# Refining a nanobody against the flagellar protein FliT

The nanobody in this exercise covers a helical surface of FliT, a flagellar protein from Pseudoalteromonas. Two stretches of the target chain form this surface, which mixes hydrophobic side chains with charged and polar ones.

Target sequence: MVDIDGLFVKLDDATKAIEQEEYGKAQEGIVAISELLHAIEQHQWVEHQEKMVRFEQAFRTLLTQVAQAKEQTKDQLGTFRRNTGKLKAYRANL

Starting nanobody: DVQLQASGGGSVQAGGSLRLSCVASQNIAFFLSMGWYRQVPGSQRERVALIKLFSTSYAGSVEGRFTISRDNAKNSIYLQMNNLKPEDSAVYYCRALFNGVYWGQGTQVTVSS

Predicted structure:
């Protein structure tokens, strides 16, 4: 039986990792969450239905954020040799 | 595109209270997090309080005195600041994490001895 409260904690921990730009930790959290989601039983889903709907939507957003950061990480060698265009975008958002 | 409007700053005596508000231009129900940061000139912005989907957290220096809250119907978060101290004086910024990071304009808080 899956620890549903632990699932919610893992989502918020992965969010914290993104806040700290620790995208490797966020990815580890995504893997752990995916394993727990696979094991959730139908009665657990029904019992926590409203929270699970919000969780699923937020998890999709989290996946998108980490996937975008991983693309930026793949470009890190190229960025090392080029100017930092993303730094300009980041500063414009401050 | 998310716009954030912070308000509620002002001047108070030490021991006083203020309530900051931040209104978002979009539905905040699905934001990964929102929070309050503060900055004193010459220093980096520091996190004060964070509200995530299922939890909240606080900087140690404000825990027990500040309370972050969320009203999804008004697309707003709030920071209730009680027992204010001179070291709480700063520009306070609202921040949201959704499909990117968004910042509001600062609101000045000044606490007199």
């Amino acid at each position: 039986m899956v620890d549903i409260d632990g699932l919610f904690v893992k989502l918020d921990d992965a969010t914290k990792a993104i806040e700290q730009e620790e995208y490797g930790k966020a990815q580890e959290g995504i893997v752990a969450i995916s394993e727990l989601l696979h094991a959730i039983e139908q009665h657990q889903w029904v019992e926590h239905q409203e929270k699970m709907v919000r969780f699923e939507q937020a998890f999709r957003t989290l996946l998108t954020q980490v996937a975008q950061a991983k693309e930026q990480t793949k470009d890190q060698l190229g960025t090392f040799r080029r100017n930092t265009g993303k730094l300009k975008a980041y500063r414009a958002n401050l | 595109d998310v716009q954030l409007q912070a308000s509620g700053g002002g001047s108070v005596q030490a021991g006083g209270s203020l309530r900051l508000s931040c209104v978002a231009s979009q539905n905040i129900a699905f934001f990964l997090s929102m929070g309050w940061y503060r900055q004193v000139p010459g220093s980096q912005r520091e996190r004060v309080a964070l509200i995530k989907l299922f939890s909240t957290s606080y900087a140690g220096s404000v825990e027990g005195r500040f309370t972050i809250s969320r009203d999804n119907a008004k697309n707003s978060i709030y920071l209730q600041m009680n027992n204010l101290k001179p070291e709480d004086s700063a520009v306070y910024y609202c921040r949201a994490l959704f499909n990117g990071v968004y910042w509001g304009q600062g609101t000045q808080v000044t606490v007199s001895s």

All structures and outcomes here are computed, and none has been measured in an experiment. Residues are numbered sequentially along each chain, not by an antibody scheme.

In the starting model, the nanobody's CDR1 loop lies against the target between Gln57 and Leu62. CDR2 covers the area around target Phe8 and Asp12, and CDR3 reaches target Glu19 and Thr61. Each candidate carries replacements in the nanobody and is compared with the parent, the best design so far.

## Leu32Met and Phe98Ile

Problem: Is this candidate predicted to be a stronger binder than the parent, or a weaker one?

Solution: A much weaker one. In the parent, CDR1 Leu32 rests against target Ala58, Thr61 and Leu62, and CDR3 Phe98 meets the same threonine. The candidate cannot be placed reliably, perhaps because both side chains around that threonine change shape at once.

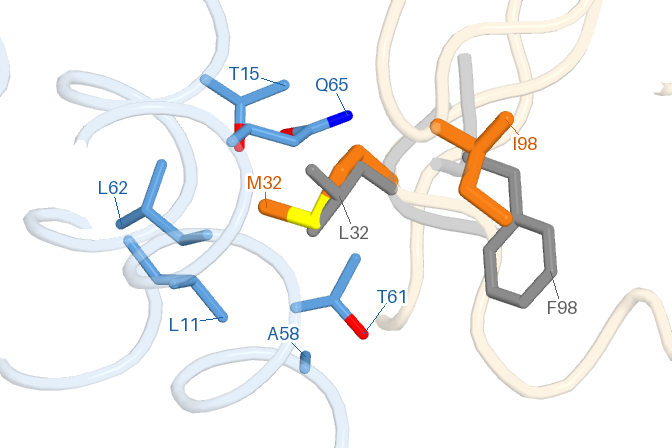
Leu32Met and Phe98Ile, with old side chains in gray, new ones in orange, and target residues including Ala58, Thr61 and Leu62 in blue. Here and below, any dashes link polar atoms that lie close in one sampled model; the discussion ignores those that don't recur across predictions.

## Phe54Trp and Asn99Tyr

Problem: Would these replacements weaken binding or strengthen it?

Solution: Weaken it, by prediction. CDR2 Phe54 sits among target Phe8, Leu11, Asp12, Lys51 and Phe55, while CDR3 Asn99 only grazes the target. Tryptophan may be too bulky for that site, but no dependable structure emerges to show which replacement matters.

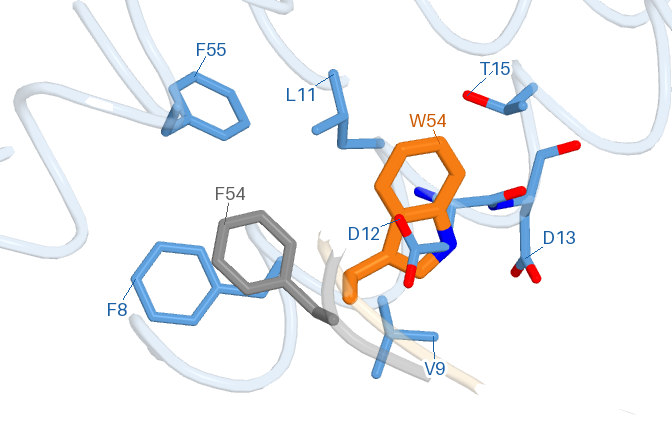
Phe54Trp laid onto the parent's pose, near target Phe8, Leu11 and Asp12.

## Phe30Gln and Leu97Ile

Problem: Does this pair give better affinity than the parent has?

Solution: No, predicted affinity is poorer. CDR1 Phe30 lies against target Gln57, and CDR3 Leu97 against target Ile18 and Glu19. Losing the ring or moving the leucine's branch could loosen this packing, although the candidate's own contacts are uncertain.

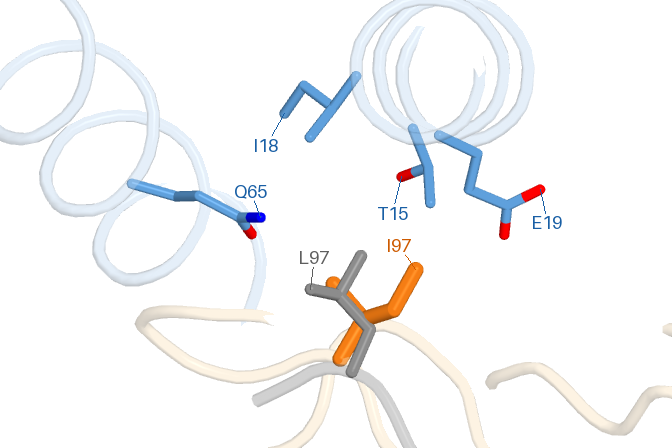
Leu97Ile beside target Thr15, Ile18, Glu19 and Gln65.

## Phe54Arg and Gly100Thr

Problem: True or false: these replacements strengthen binding.

Solution: False; modelled binding gets weaker. Arginine brings a charge to the largely hydrophobic site of binder Phe54, and threonine restricts CDR3 where Gly100 brushes target Gln65. Either could be costly, and the model settles on no clear arrangement.

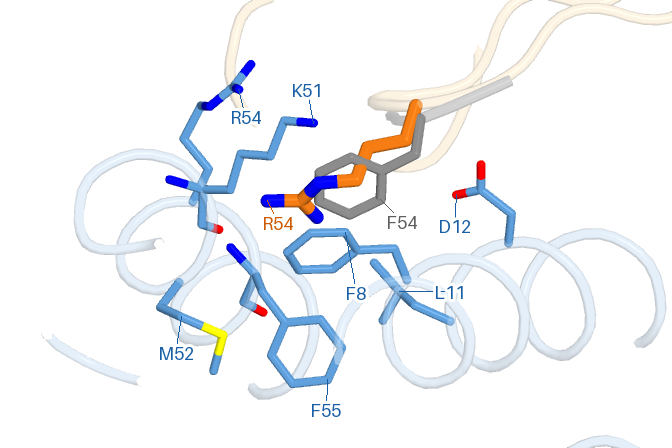
Phe54Arg overlaid on the parent's pose, with target Phe8, Lys51 and Arg54.

## Leu32Tyr and Phe98Leu

Problem: Does this pair damage the interface?

Solution: Yes, binding is expected to suffer greatly. The two side chains that meet target Thr61 trade character, one gaining a ring and the other losing it. No trustworthy pose results, so a poor fit around that threonine is only an inference.

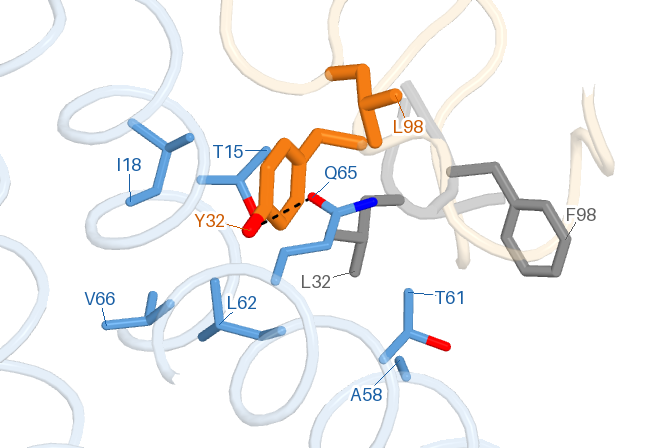
Leu32Tyr and Phe98Leu around target Ala58, Thr61 and Leu62.

## Phe54Tyr and Leu97Ile

Problem: Which better describes this candidate, a stronger binder or a weaker one?

Solution: A far weaker one, as computed. Both replacements look conservative, yet they alter packing at two places, around target Phe8 and around target Ile18 and Glu19. Without a reliable pose, contacts cannot explain the size of the loss.

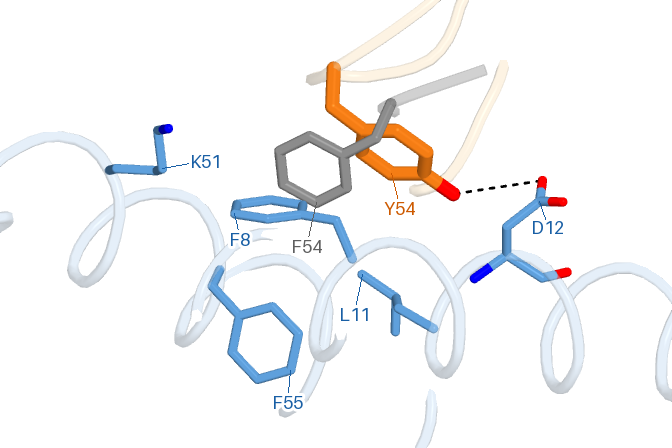
Phe54Tyr among target Phe8, Leu11, Asp12, Lys51 and Phe55.

## Leu97Ser and Asn99Leu

Problem: Would this candidate bind more weakly than the parent, or more strongly?

Solution: Much more weakly, the model predicts. Serine is probably too small to cover target Ile18 and Glu19 as Leu97 does, and a leucine at peripheral position 99 may offer little in return. The candidate's placement is unresolved, and the starting design remains the parent.

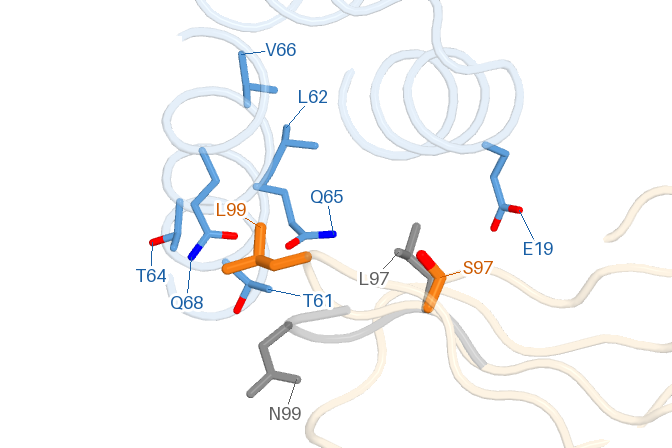
Leu97Ser and Asn99Leu laid onto the parent's pose, near target Glu19, Gln65 and Gln68.

## Ser57Asp

Problem: Does this replacement give better affinity than the parent has?

Solution: Yes, better predicted affinity. CDR2 Ser57 has no steady partner, whereas Asp57 lies against target Lys16. A carboxylate near a positive lysine plausibly adds attraction without sacrificing an existing contact. This candidate becomes the parent.

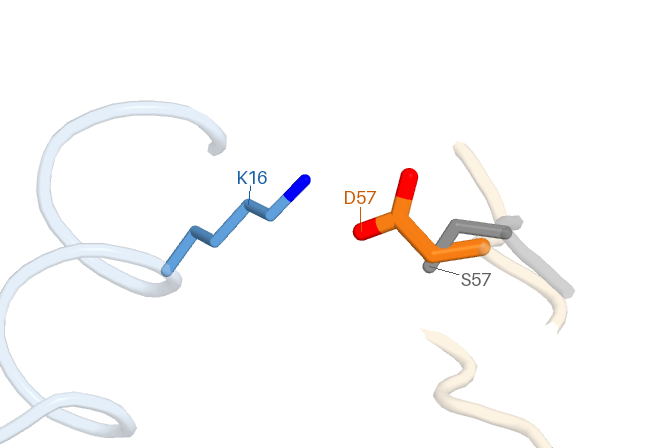
Ser57Asp next to target Lys16.

## Phe30Tyr and Gly100Leu

Problem: True or false: this pair strengthens binding.

Solution: False; computed binding weakens. Tyr30 keeps the contact with target Gln57 and also reaches target Arg54, while Leu100, like the glycine, only skims target Gln65. Binder Phe98 and Asn99 gain backbone hydrogen bonds to that same Gln65. These added contacts do not explain the decline.

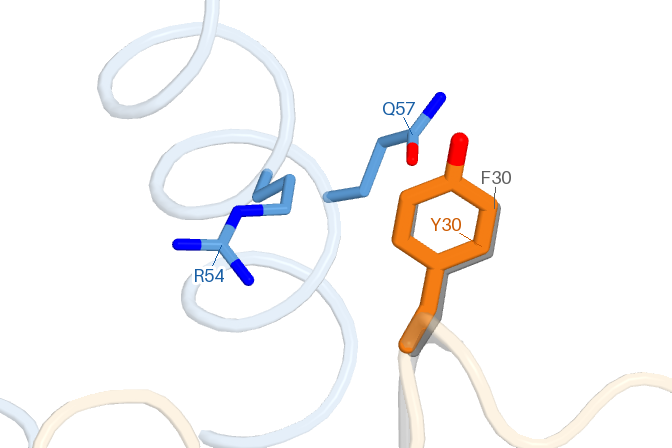
Phe30Tyr with target Arg54 and Gln57.

## Phe54Tyr

Problem: Does this replacement, made alone, damage the interface?

Solution: Yes, binding is predicted to suffer. The ring leaves target Leu11, Lys51 and Phe55 and lies against target Asp5, Phe8 and Val9, while the backbone hydrogen bond to target Asp12 survives. Binder Leu53 also loses touch with target Arg54. The hydroxyl may suit the old hydrophobic site poorly, and new CDR3 backbone hydrogen bonds to target Gln65 apparently do not compensate.

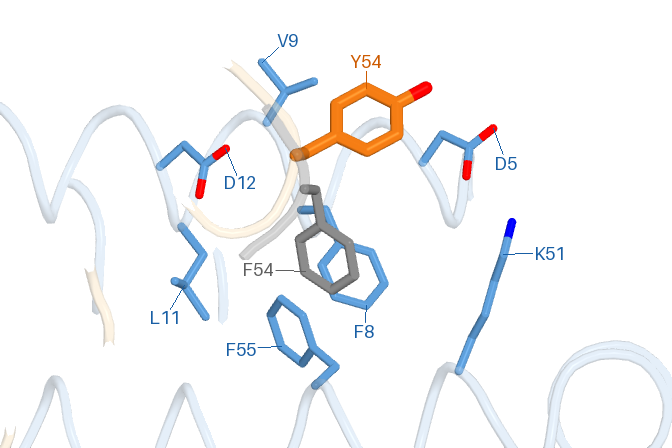
Phe54Tyr with target Asp5, Phe8, Val9 and Leu11.

## Phe30Leu and Leu32Ile

Problem: Is this candidate a stronger binder than the parent, or a weaker one?

Solution: A far weaker one in the prediction. Both CDR1 positions stay hydrophobic, yet no convincing complex forms. Their packing against target Gln57, Ala58, Thr61 and Leu62 may depend on shape as well as hydrophobicity.

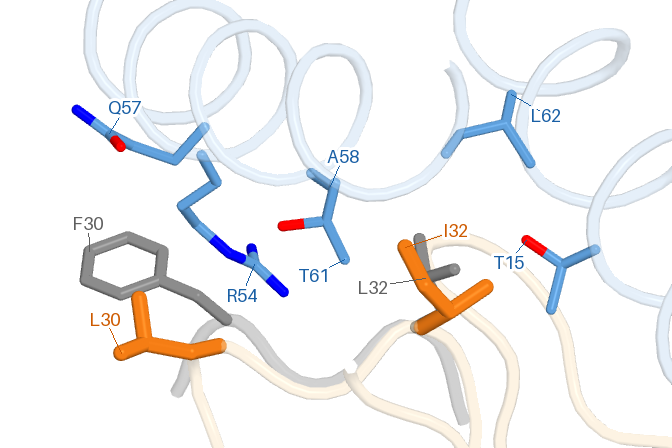
Phe30Leu and Leu32Ile overlaid on the parent's pose, near target Gln57, Ala58, Thr61 and Leu62.

## Leu50Asp and Phe54Tyr

Problem: Would this pair make binding weaker or stronger?

Solution: Stronger, as modelled. Tyr54 gives up much of the phenylalanine's packing but lies against target Asp5 and Phe8, now with a hydrogen bond to that aspartate. In CDR2, Leu50 rests against target Glu19, so Asp50 brings two negative charges close. However, binder Lys52 gains a salt bridge to that glutamate and a contact with target Lys16. Binder Leu53 trades target Arg54 for Phe8, and binder Leu97 loses target Ile18.

Phe54Tyr alone sets this same parent back, so Leu50Asp makes the difference when tyrosine is present, possibly by repositioning Lys52. Its effect alone is untested. Both replacements are carried forward.

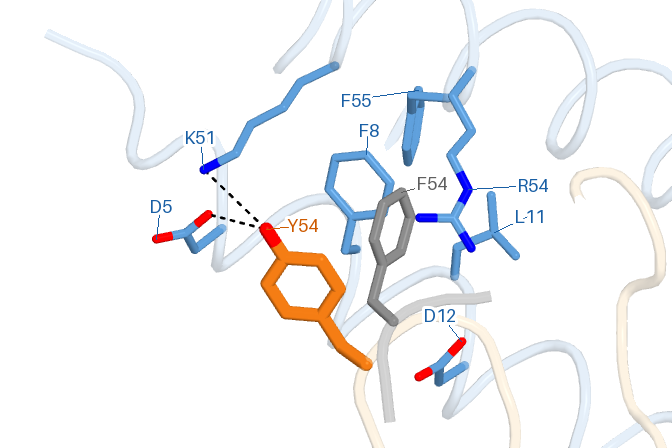
Phe54Tyr near target Asp5, Phe8, Asp12 and Arg54.

## Lys52Tyr and Leu53Gln

Problem: Do these replacements improve on the parent's affinity?

Solution: Yes, the expected affinity is better. In CDR2, Tyr52 keeps the lysine's contacts with target Asp12, Thr15 and Lys16, and exchanges the salt bridge to target Glu19 for packing and a hydrogen bond. Gln53 retains the leucine's contacts with target Phe8 and Asp12 and adds a hydrogen bond to target Arg54. Binder Ser55 also settles against target Asp12.

Side chains that both pack and hydrogen-bond seem to suit this partly polar surface, though neither can be credited separately. The pair joins the parent.

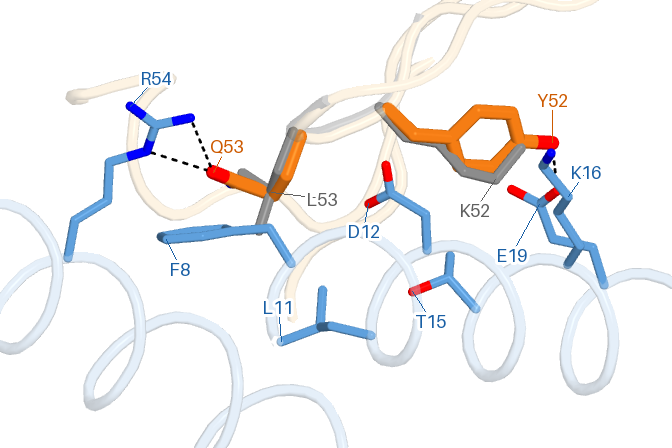
Lys52Tyr and Leu53Gln with target Phe8, Asp12, Lys16, Glu19 and Arg54.

## Phe98Ile and Asn99Phe

Problem: True or false: these replacements strengthen binding.

Solution: False; predicted binding gets much weaker. Ile98 scarcely reaches target Thr61, where Phe98 packs, while Phe99 takes up contact with target Thr61 and Thr64. Binder Phe30 and Gln53 gain contacts, but Ser55 loses its packing against target Asp12. A ring at position 99 appears not to substitute for one at 98.

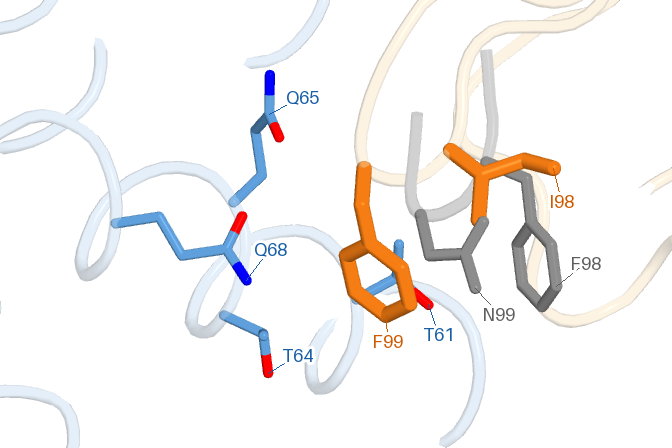
Phe98Ile and Asn99Phe beside target Thr61, Thr64, Gln65 and Gln68.

## Phe30Arg

Problem: Does this replacement damage the interface?

Solution: Yes, modelled binding suffers badly. Phe30 lies against target Gln57, whereas Arg30 finds no lasting partner. The nanobody shifts, and its Ser55 no longer packs against target Asp12. This single replacement suggests that the ring helps to seat the whole binder.

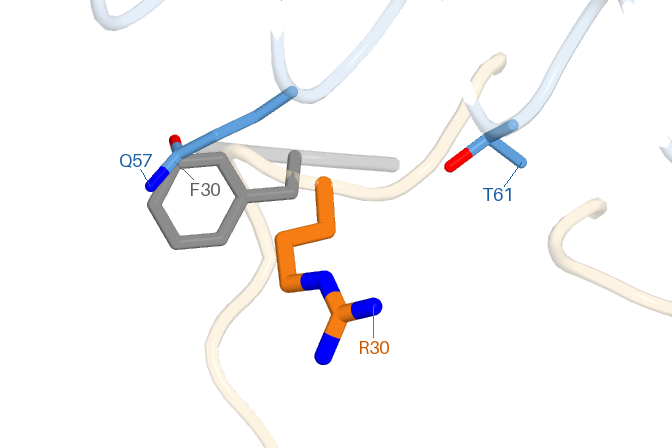
Phe30Arg near target Gln57 and Thr61.

## Ala29Leu and Gln53Ile

Problem: Which better describes this candidate, a stronger binder or a weaker one?

Solution: A weaker one, by prediction. CDR1 Leu29 packs against target Arg54, which the alanine hardly reaches. Ile53 keeps contact with target Phe8 but cannot make the glutamine's hydrogen bond to that arginine, and binder Ser55 loses its packing. The arginine may prefer a polar partner, though the two replacements are not tested apart.

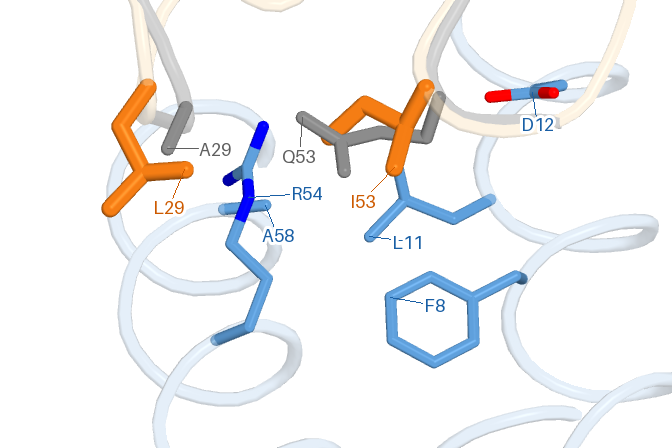
Ala29Leu and Gln53Ile with target Phe8, Asp12 and Arg54.

## Tyr54Glu and Arg95Asn

Problem: Would this candidate bind more weakly than the parent, or more strongly?

Solution: Far more weakly, as computed. Glutamate removes the ring from target Phe8 and puts a negative charge near target Asp5 and Asp12. In CDR3, asparagine cannot keep Arg95's salt bridge to target Glu19. Both are plausible costs, but there is no credible pose to inspect.

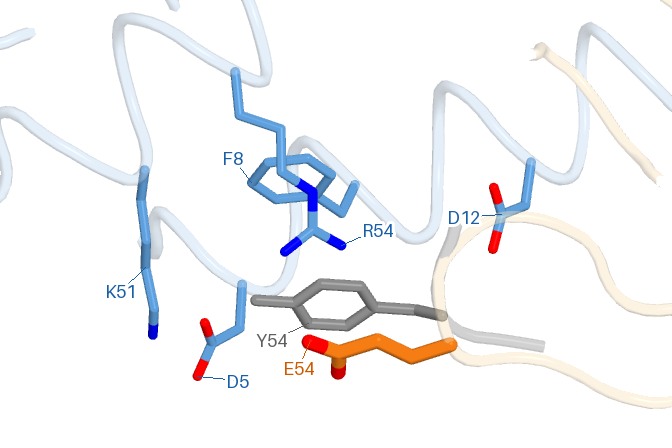
Tyr54Glu laid onto the parent's pose, near target Asp5, Phe8 and Asp12.

## The resulting design

The best design carries Leu50Asp, Lys52Tyr, Leu53Gln, Phe54Tyr and Ser57Asp, all in CDR2, and is predicted to bind far better than the starting nanobody.

Final sequence: DVQLQASGGGSVQAGGSLRLSCVASQNIAFFLSMGWYRQVPGSQRERVADIYQYSTDYAGSVEGRFTISRDNAKNSIYLQMNNLKPEDSAVYYCRALFNGVYWGQGTQVTVSS

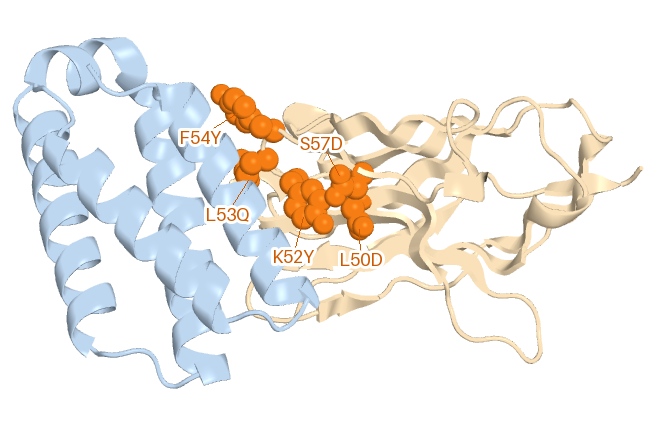
The final complex, with the target in pale blue, the binder in pale orange and the replaced side chains as orange spheres.

## What FliT wants from a binder

The predictions favor a CDR2 that combines packing with polar bonds. Tyr52 spans the target from Asp12 to Glu19, Gln53 links target Phe8 and Arg54, and Tyr54 meets target Asp5 and Phe8, though it is favored only alongside binder Asp50. Binder positions 53 to 55 hold target Asp12 through backbone hydrogen bonds, and in the final model Asp57 forms a salt bridge with target Lys16.

Target Glu19 draws hydrogen-bond donors and positive charges: binder Ser33, Tyr52, Arg95 and framework Arg47. Elsewhere the models favor the original hydrophobic residues, with Phe30 on target Gln57, Leu32 and Phe98 around target Thr61, and Leu97 beside target Glu19. Of these four, only Phe30 is tested alone.

The predictions disfavor arginine at binder position 30 and, on the less direct evidence of paired replacements, tryptophan or a charge at 54 and reshaped side chains at 32, 97 and 98. They also caution against assuming that a conservative replacement is harmless or that an extra contact is a gain.